# Changing an antibody Fv against an archaeal DUF5678 protein

The target is a DUF5678 domain-containing protein from a Candidatus Pacearchaeota archaeon.

Target sequence: MSSQNLQLSNEISEFEEDSKWFYENVSLLRKKNFIGKFVAIKNKEVIASGVDFNMVVKEVESKGRNPAYIVIEYVYPEGTIILF

Starting Fv, with heavy chain (HC) and light chain (LC) each numbered sequentially: VH: QVQLVESGGGVVRPGRSLRLSCAASGFTFSTYAMNWVRQAPGKGLEWVAYIGHDGDDKYYRDSVKGRFTISRDDSKNTLYLQMNSLRTEDTAVYYCARESLGVSSSSDGEDEASVWGLGTTVTVSS VL: DIVMTQSPLSLSVTPGEPASISCRSSQSLLDSDGLNFLDWYLQKPGHSPQLLIYLGSNRASGVPDRFSGSGSGTEYTLKISRVEAEDVGVYYCMQDFQKPYTFGQGTKLEIK

Predicted structure:
Amino acid sequence: MSSQNLQLSNEISEFEEDSKWFYENVSLLRKKNFIGKFVAIKNKEVIASGVDFNMVVKEVESKGRNPAYIVIEYVYPEGTIILF
Amino acid sequence: QVQLVESGGGVVRPGRSLRLSCAASGFTFSTYAMNWVRQAPGKGLEWVAYIGHDGDDKYYRDSVKGRFTISRDDSKNTLYLQMNSLRTEDTAVYYCARESLGVSSSSDGEDEASVWGLGTTVTVSS
Amino acid sequence: DIVMTQSPLSLSVTPGEPASISCRSSQSLLDSDGLNFLDWYLQKPGHSPQLLIYLGSNRASGVPDRFSGSGSGTEYTLKISRVEAEDVGVYYCMQDFQKPYTFGQGTKLEIK
């Protein structure tokens, strides 16, 4: 396996772990005053947050990270129903 | 490595002011709520103040309301406690503490829910 | 304010024997999502407090599995299955369910 393929595999695994962490902890994020905000998650930590998605992306980039490999999720109020 | 270092303690007379600082490193300071907790000599732990991650959400124990002000400067990764009108009962070691964001399915070290500094000593005596 | 009451306030334990500390809150610490907002801390002599257990039953990173937390609502227990010399210190429960956050009085654990 080339070093590029191994690095991509690790980044996908880390993304999946951070996505799982967000899902398992969204109720705590609501209680910590993140409702109505986007949160960027890396290594099971919130590394950026804000009401404007593009500003959160810029903050992630300013920290030297590629937003394509960073979990960025919106924190909905508890019981939110998403309509199509 | 996650680290919190308090400073600004000292010996002062009643009615004077002190400003405590807590320098944070090794984590994203701007996304964590922060607390001050104190411990009088030979006594238990006592929560003092809380500030939310966005800096708007502030709470104080009743005995310090109106005298103490918690604040944060995210550009400097620093938490502050401005202590005015100090009383002898404010004598304590003051700790800053990072509040947890979340838990579950975590690996070692990455989930530390609360990290405390080493403390800084405030002595208020005549 | 939520009053946190620990018992006992002092323990003297032979190494290798179990220990148990209870914490009672004046109102429920269980939220609508089923989380118990109760933490346990250990303060070793000459050190700052360190987190042992959070949300009632979860061990903090690096805490040995001989420590366990249980309980819900208003009654919580910290258990040490086999006490070791390094476990000496003062144990505190704390609620972070609502402000002001409050601590129990502390339980001093000593080795016989």
């Amino acid at each position: 396996m080339s070093s590029q393929n191994l690095q991509l595999s690790n980044e996908i695994s880390e993304f999946e772990e951070d996505s799982k962490w967000f899902y398992e902890n969204v109720s705590l994020l609501r209680k910590k005053n993140f409702i109505g905000k986007f949160v960027a998650i890396k290594n099971k930590e919130v590394i950026a947050s804000g009401v404007d998605f593009n500003m959160v992306v810029k903050e992630v980039e300013s920290k030297g990270r590629n937003p394509a490999y960073i979990v960025i999720e919106y924190v909905y109020p508890e019981g939110t129903i998403i309509l199509f | 490595q996650v680290q919190l270092v308090e400073s600004g303690g000292g010996v002062v007379r009643p009615g004077r002011s002190l400003r405590l600082s807590c320098a944070a490193s090794g984590f994203t300071f701007s996304t964590y709520a922060m607390n001050w907790v104190r411990q009088a000599p030979g006594k238990g732990l006592e929560w003092v103040a809380y500030i939310g991650h966005d800096g708007d959400d502030k709470y104080y124990r009743d005995s310090v309301k109106g005298r103490f002000t918690i604040s944060r400067d995210d550009s400097k990764n620093t938490l502050y406690l401005q202590m005015n009108s100090l009383r002898t009962e404010d004598t304590a070691v003051y700790y800053c503490a990072r509040e947890s964001l979340g838990v579950s399915s975590s690996s070692d070290g990455e989930d530390e829910a609360s990290v405390w500094g080493l403390g800084t000593t405030v002595t208020v005596s005549s | 304010d939520i009053v946190m009451t620990q018992s006992p306030l002092s323990l003297s334990v032979t190494p290798g024997e179990p220990a148990s500390i209870s914490c009672r809150s004046s109102q429920s610490l269980l939220d609508s999502d089923g989380l118990n907002f109760l933490d346990w801390y250990l303060q070793k002599p000459g050190h700052s407090p360190q987190l042992l257990i959070y949300l009632g039953s979860n061990r903090a990173s690096g805490v040995p599995d001989r420590f366990s937390g249980s309980g819900s609502g208003t009654e919580y227990t910290l258990k040490i299955s086999r006490v070791e010399a390094e476990d000496v210190g003062v144990y505190y429960c704390m609620q972070d369910f609502q402000k002001p956050y409050t601590f129990g009085q502390g339980t001093k654990l000593e080795i016989k």

Every structure and outcome here is a prediction, with no experimental measurement behind it.

## HC T31I and LC L55M

This pair is predicted to be deleterious. HC Thr31, in CDR-H1, hydrogen-bonds to the backbone of target Val46 and rests against target Val46, Ile47 and Ala48, whereas LC Leu55, in CDR-L2, only grazes target Leu28. The mutant cannot be placed reliably on the target. Losing the threonine hydroxyl is a plausible cause, though neither change is tested alone.

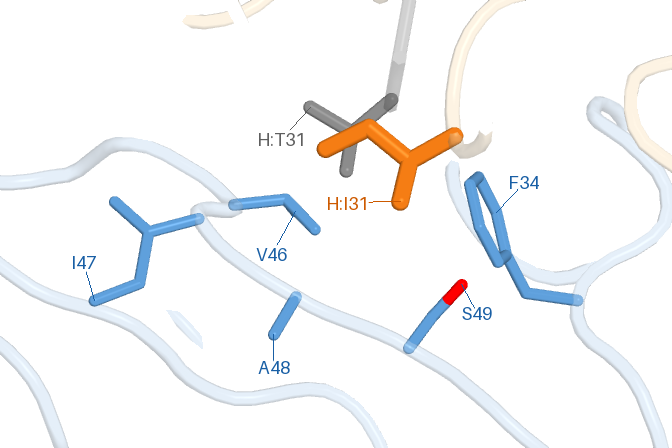
HC T31I near target Val46, Ile47 and Ala48, with the old side chain gray, the new one orange and target residues blue. These views use one predicted model apiece and draw its polar contacts as dashes; only those that persist from model to model count as bonds in the text.

## LC D31Y

Tyrosine at this CDR-L1 position is predicted to be deleterious. LC Asp31 forms a salt bridge with target Lys31, which an uncharged ring cannot reproduce. That may explain the result, but there is no trustworthy model of the new contacts.

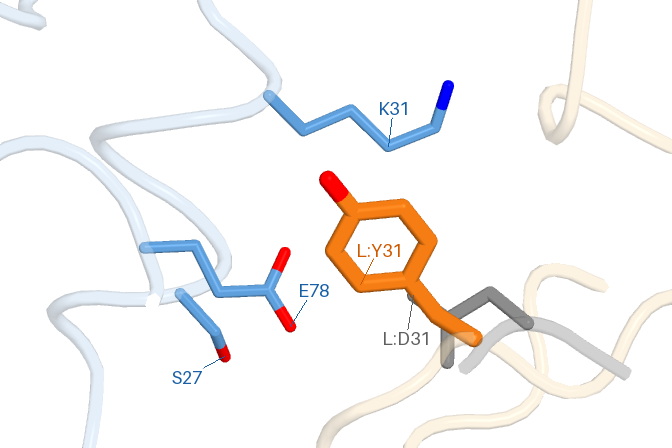
LC D31Y beside target Ser27, Lys31 and Glu78.

## HC E99D

Shortening this CDR-H3 acid is predicted to be deleterious. HC Glu99 lies against target Lys32 and pairs with its charge. Aspartate is one methylene shorter, so reach probably matters as well as charge, although the mutant's binding mode is uncertain.

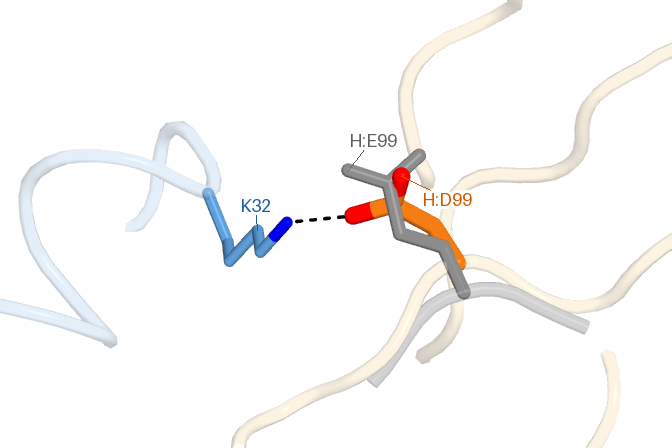
HC E99D beside target Lys32.

## HC H53W and HC G102T

Together these changes are predicted to be strongly deleterious. HC His53, in CDR-H2, hydrogen-bonds to the backbone of target Lys32 and Asn33 and touches target Phe34 and Lys37. HC Gly102, in CDR-H3, skims target Trp21, Asn25 and Leu28. Either larger residue might crowd the interface, but no dependable complex emerges to show which.

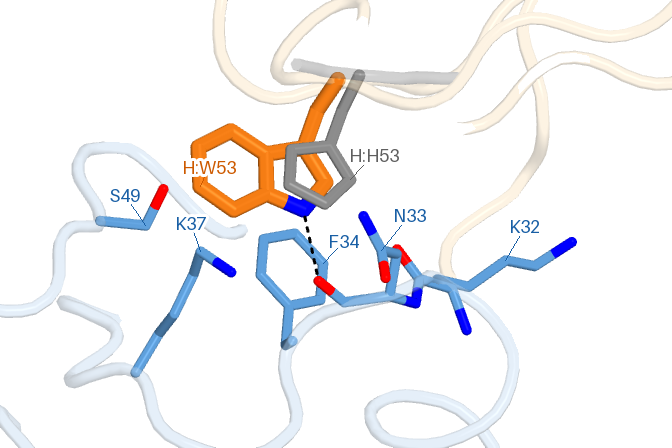
HC H53W among target Lys32, Asn33, Phe34 and Lys37.

## HC E112F and LC F97E

This pair is predicted to be beneficial, and the mutant becomes the parent sequence, on which further changes are made. Neither original residue holds a consistent target contact. Now HC Phe112, in CDR-H3, packs against target Trp21 and Lys44, while LC Glu97, in CDR-L3, forms a salt bridge with target Lys31.

Both make chemical sense: a ring suits an indole and a lysine's hydrocarbon stem, and a carboxylate suits a lysine's charged tip. The credit cannot be divided between them. Elsewhere, HC Leu101 reaches target Leu29 and HC Ser104 hydrogen-bonds to target Lys44, while HC Thr31 leaves target Ala48.

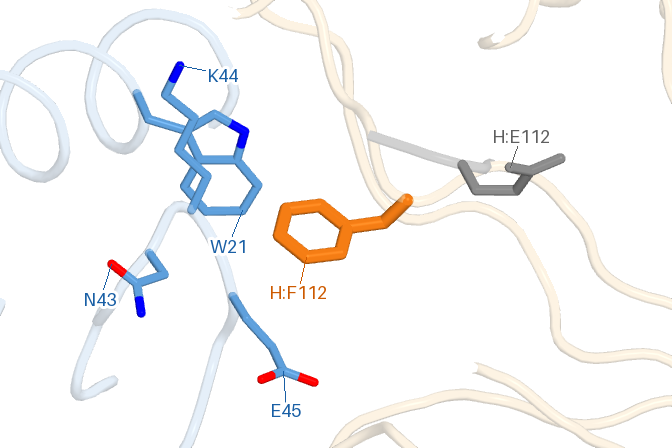
HC E112F near target Trp21 and Lys44.

## HC S100T

Adding a methyl group here in CDR-H3 is predicted to be beneficial, and the change is kept. Serine and threonine both merely brush target Lys32, so direct contact does not explain the gain. The branched side chain may steady the loop, since neighboring HC Leu101 gains contact with target Phe34. Meanwhile, HC Tyr32 loses contact with target Glu45, and HC His53 loses its hydrogen bond to target Lys32.

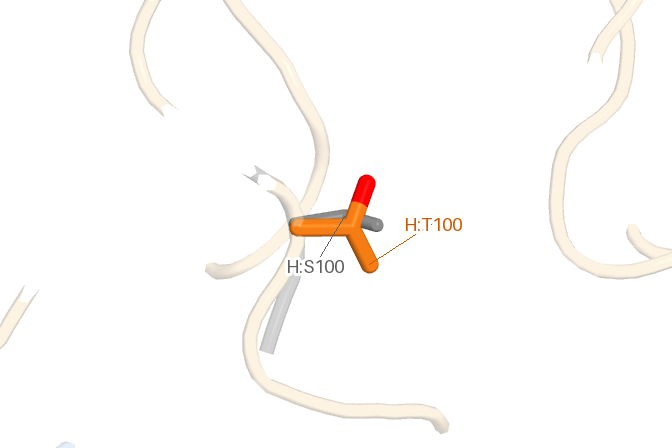
HC S100T, with no target residue near enough to draw.

## LC D33F and LC Y101F

The two phenylalanines together are predicted to be strongly deleterious. LC Asp33, in CDR-L1, touches target Ser27 but sits near the like charge of target Glu78. Its replacement lies against target Val26 and Ser27. In CDR-L3, LC Phe101 loses the tyrosine's marginal contact with target Lys32.

The Fv also shifts. CDR-H3 gains hydrophobic contacts, but HC Thr28 loses its hydrogen bonds to target Glu45 and its packing against target Ile47. Those losses may outweigh any relief from charge repulsion.

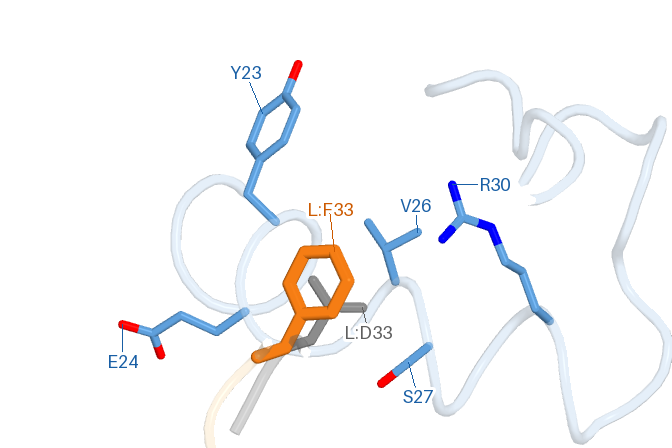
LC D33F near target Val26 and Ser27, with the old binder overlaid on the new pose.

## LC F37W

Enlarging this CDR-L1 ring is predicted to be strongly deleterious. LC Phe37 sits against target Leu28 and Lys31. Tryptophan keeps both and adds target Lys32, but the backbone of HC Val103 loses its hydrogen bond to target Trp21. The extra bulk may disturb how CDR-H3 sits, so a wider contact need not be a better one.

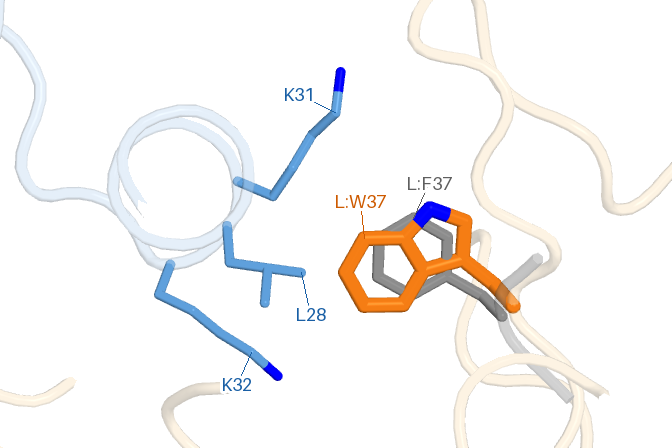
LC F37W beside target Leu28, Lys31 and Lys32.

## HC D57E and HC S104K

The prediction for this mutant is deleterious. In CDR-H2, HC Glu57 preserves the aspartate's hydrogen bond to target Asn33. In CDR-H3, HC Lys104 gives up the serine's bond to target Lys44, and the bond from HC Val103 to target Trp21 also disappears. Placing one lysine near another is the likelier problem, though the pair does not isolate it.

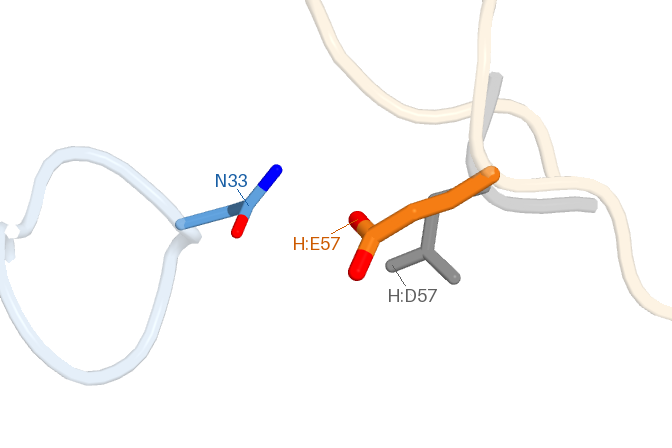
HC D57E beside target Asn33.

## HC L101F

Phenylalanine at this CDR-H3 position is predicted to be strongly deleterious. HC Leu101 nestles among target Leu29, Lys32, Phe34 and Val46, whereas the mutant finds no convincing placement. Both side chains are hydrophobic, which suggests that this pocket also selects for size and shape.

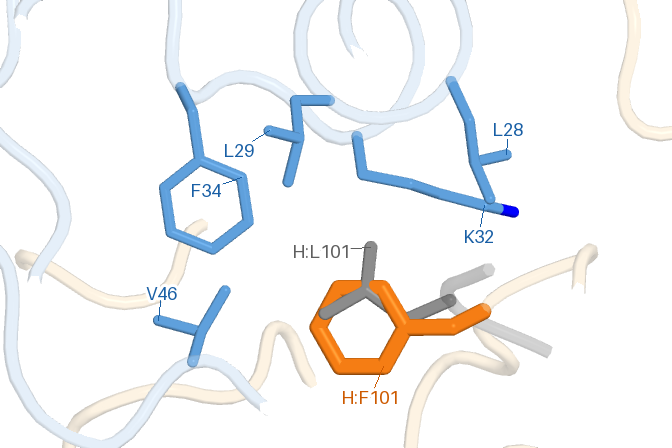
HC L101F among target Leu29, Lys32, Phe34 and Val46.

## HC V103T and HC A113G

These CDR-H3 changes are predicted to be beneficial, and both join the parent sequence. HC Thr103 hydrogen-bonds through its backbone to target Trp21 and Asn25, just as valine does. Neither alanine nor glycine at HC 113 holds a target contact, although adjacent HC Phe112 gains packing against target Lys44. The contacts explain little here. A more polar side chain or a more flexible backbone might help the loop settle.

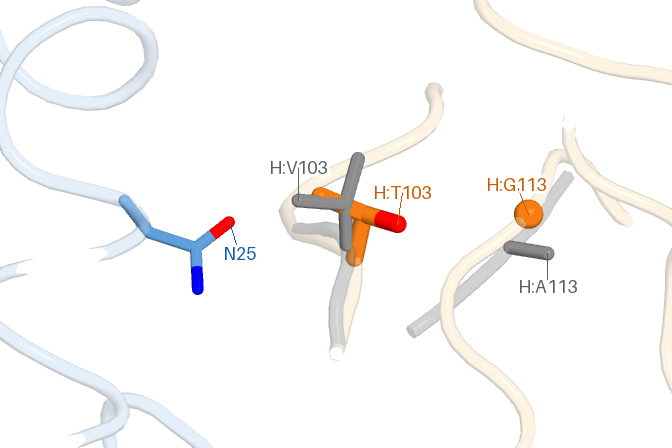
HC V103T and HC A113G, with target Asn25.

## HC G102F

Giving this CDR-H3 position a ring is predicted to be strongly deleterious. HC Gly102 makes only glancing contacts, while phenylalanine presses against target Trp21 and Val46. Other contacts appear too, including a hydrogen bond from HC Thr103 to target Asn25.

However, HC Leu101 leaves target Leu29, HC Phe112 leaves target Trp21, and LC Leu35 leaves target Leu28. Glycine probably allows the close approach that this packing needs, which also fits the earlier mutant containing HC G102T.

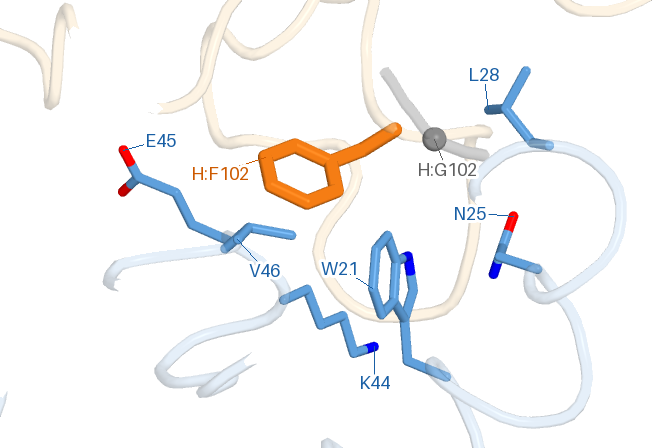
HC G102F near target Trp21, Asn25, Leu28 and Val46.

## LC D31Y

On the current parent sequence, this change is predicted to be neutral, and it is not kept. LC Asp31 now only grazes target Lys31, and tyrosine packs against that lysine. LC Asp33 gains a hydrogen bond to target Ser27, and the LC Glu97 backbone gains one to target Lys31.

Compare the starting Fv, where the same change removes a salt bridge and is predicted to be deleterious. LC Glu97 now partners target Lys31, which may make LC Asp31 dispensable.

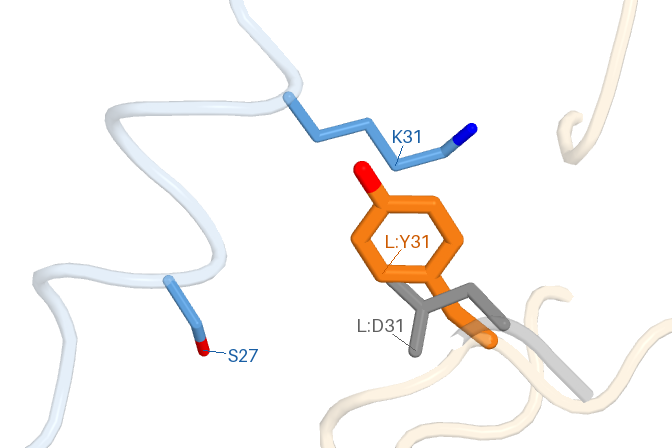
LC D31Y beside target Ser27 and Lys31.

## HC H53I and LC Y101D

A strongly deleterious effect is predicted for this pair. HC His53 hydrogen-bonds to the backbone of target Asn33 and lies against target Asn33, Phe34 and Lys37, while LC Tyr101 scarcely meets target Lys32. The mutant yields no reliable complex. Isoleucine cannot supply the histidine's hydrogen bond, but the new light-chain charge could also contribute.

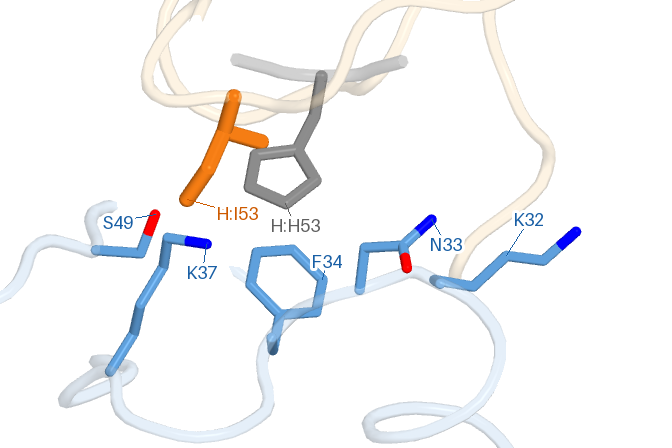
HC H53I among target Asn33, Phe34 and Lys37.

## HC L101I and LC D31N

This mutant is predicted to be strongly deleterious. HC Leu101 contacts target Leu29, Lys32 and Phe34, and isoleucine retains only the first. LC Asn31 loses the aspartate's faint contact with target Lys31. Despite some gains elsewhere, HC Phe112 leaves target Trp21 and Lys44, and HC Ser105 loses its hydrogen bond to target Glu24. The losses cluster in CDR-H3, suggesting, without proving, that isoleucine's branching fits poorly.

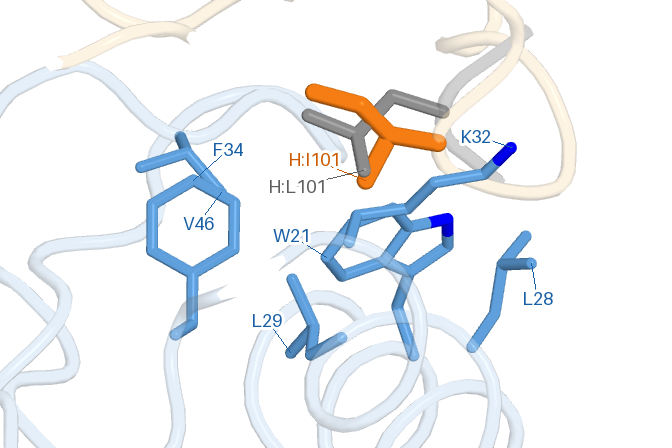
HC L101I among target Leu29, Lys32 and Phe34.

## HC E99Y

Replacing this CDR-H3 acid with tyrosine is predicted to be strongly deleterious. The change removes the charge that pairs with target Lys32, and the mutant cannot be positioned with confidence. Taken with HC E99D, this suggests that the site needs both glutamate's charge and its length.

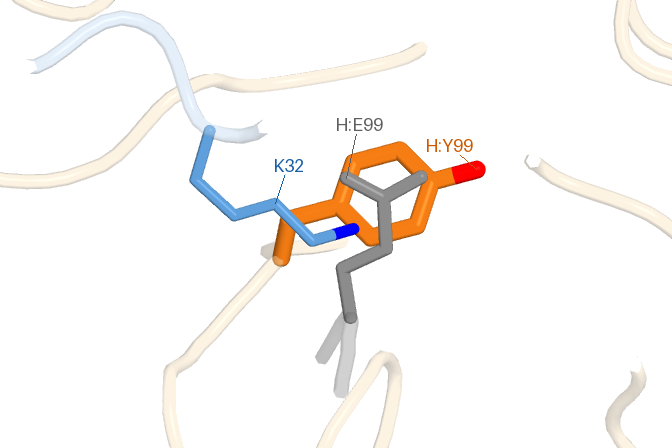
HC E99Y beside target Lys32.

## The resulting Fv

The best design carries HC S100T, HC V103T, HC E112F, HC A113G and LC F97E. It is predicted to be far better than the starting Fv, and its interface is modelled with confidence.

Final sequence: VH: QVQLVESGGGVVRPGRSLRLSCAASGFTFSTYAMNWVRQAPGKGLEWVAYIGHDGDDKYYRDSVKGRFTISRDDSKNTLYLQMNSLRTEDTAVYYCARETLGTSSSSDGEDFGSVWGLGTTVTVSS VL: DIVMTQSPLSLSVTPGEPASISCRSSQSLLDSDGLNFLDWYLQKPGHSPQLLIYLGSNRASGVPDRFSGSGSGTEYTLKISRVEAEDVGVYYCMQDEQKPYTFGQGTKLEIK

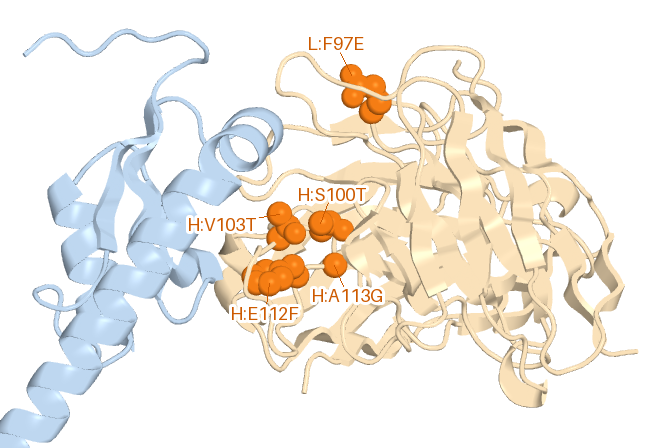
The final complex, with the target pale blue, the binder pale orange and side chains that differ from the start as orange spheres.

## What this target wants

The predictions favor acids that reach the target's lysines: HC Glu99 for target Lys32, LC Glu97 for target Lys31, and the untested HC Asp54 for target Lys37. They also favor closely fitted hydrophobic groups: HC Leu101 against target Leu29 and Phe34, LC Phe37 against target Leu28, and HC Phe112 against target Trp21.

Polar residues complete the modelled interface, with HC Thr28, HC Thr31 and HC His53 hydrogen-bonding to target Glu45, Val46 and Asn33, respectively. Within CDR-H3, the predictions prefer HC Thr100, a small HC Gly102, and HC Thr103 together with HC Gly113, possibly for their effects on loop shape.

They disfavor extra bulk at HC 101, HC 102 and LC 37, and a shorter or uncharged residue at HC 99. Paired changes also argue, less directly, against replacing HC Thr31 or HC His53, or putting a positive charge near target Lys44. The predicted gains all come from changing side chains that contribute little direct contact, while the well-fitted ones stay in place.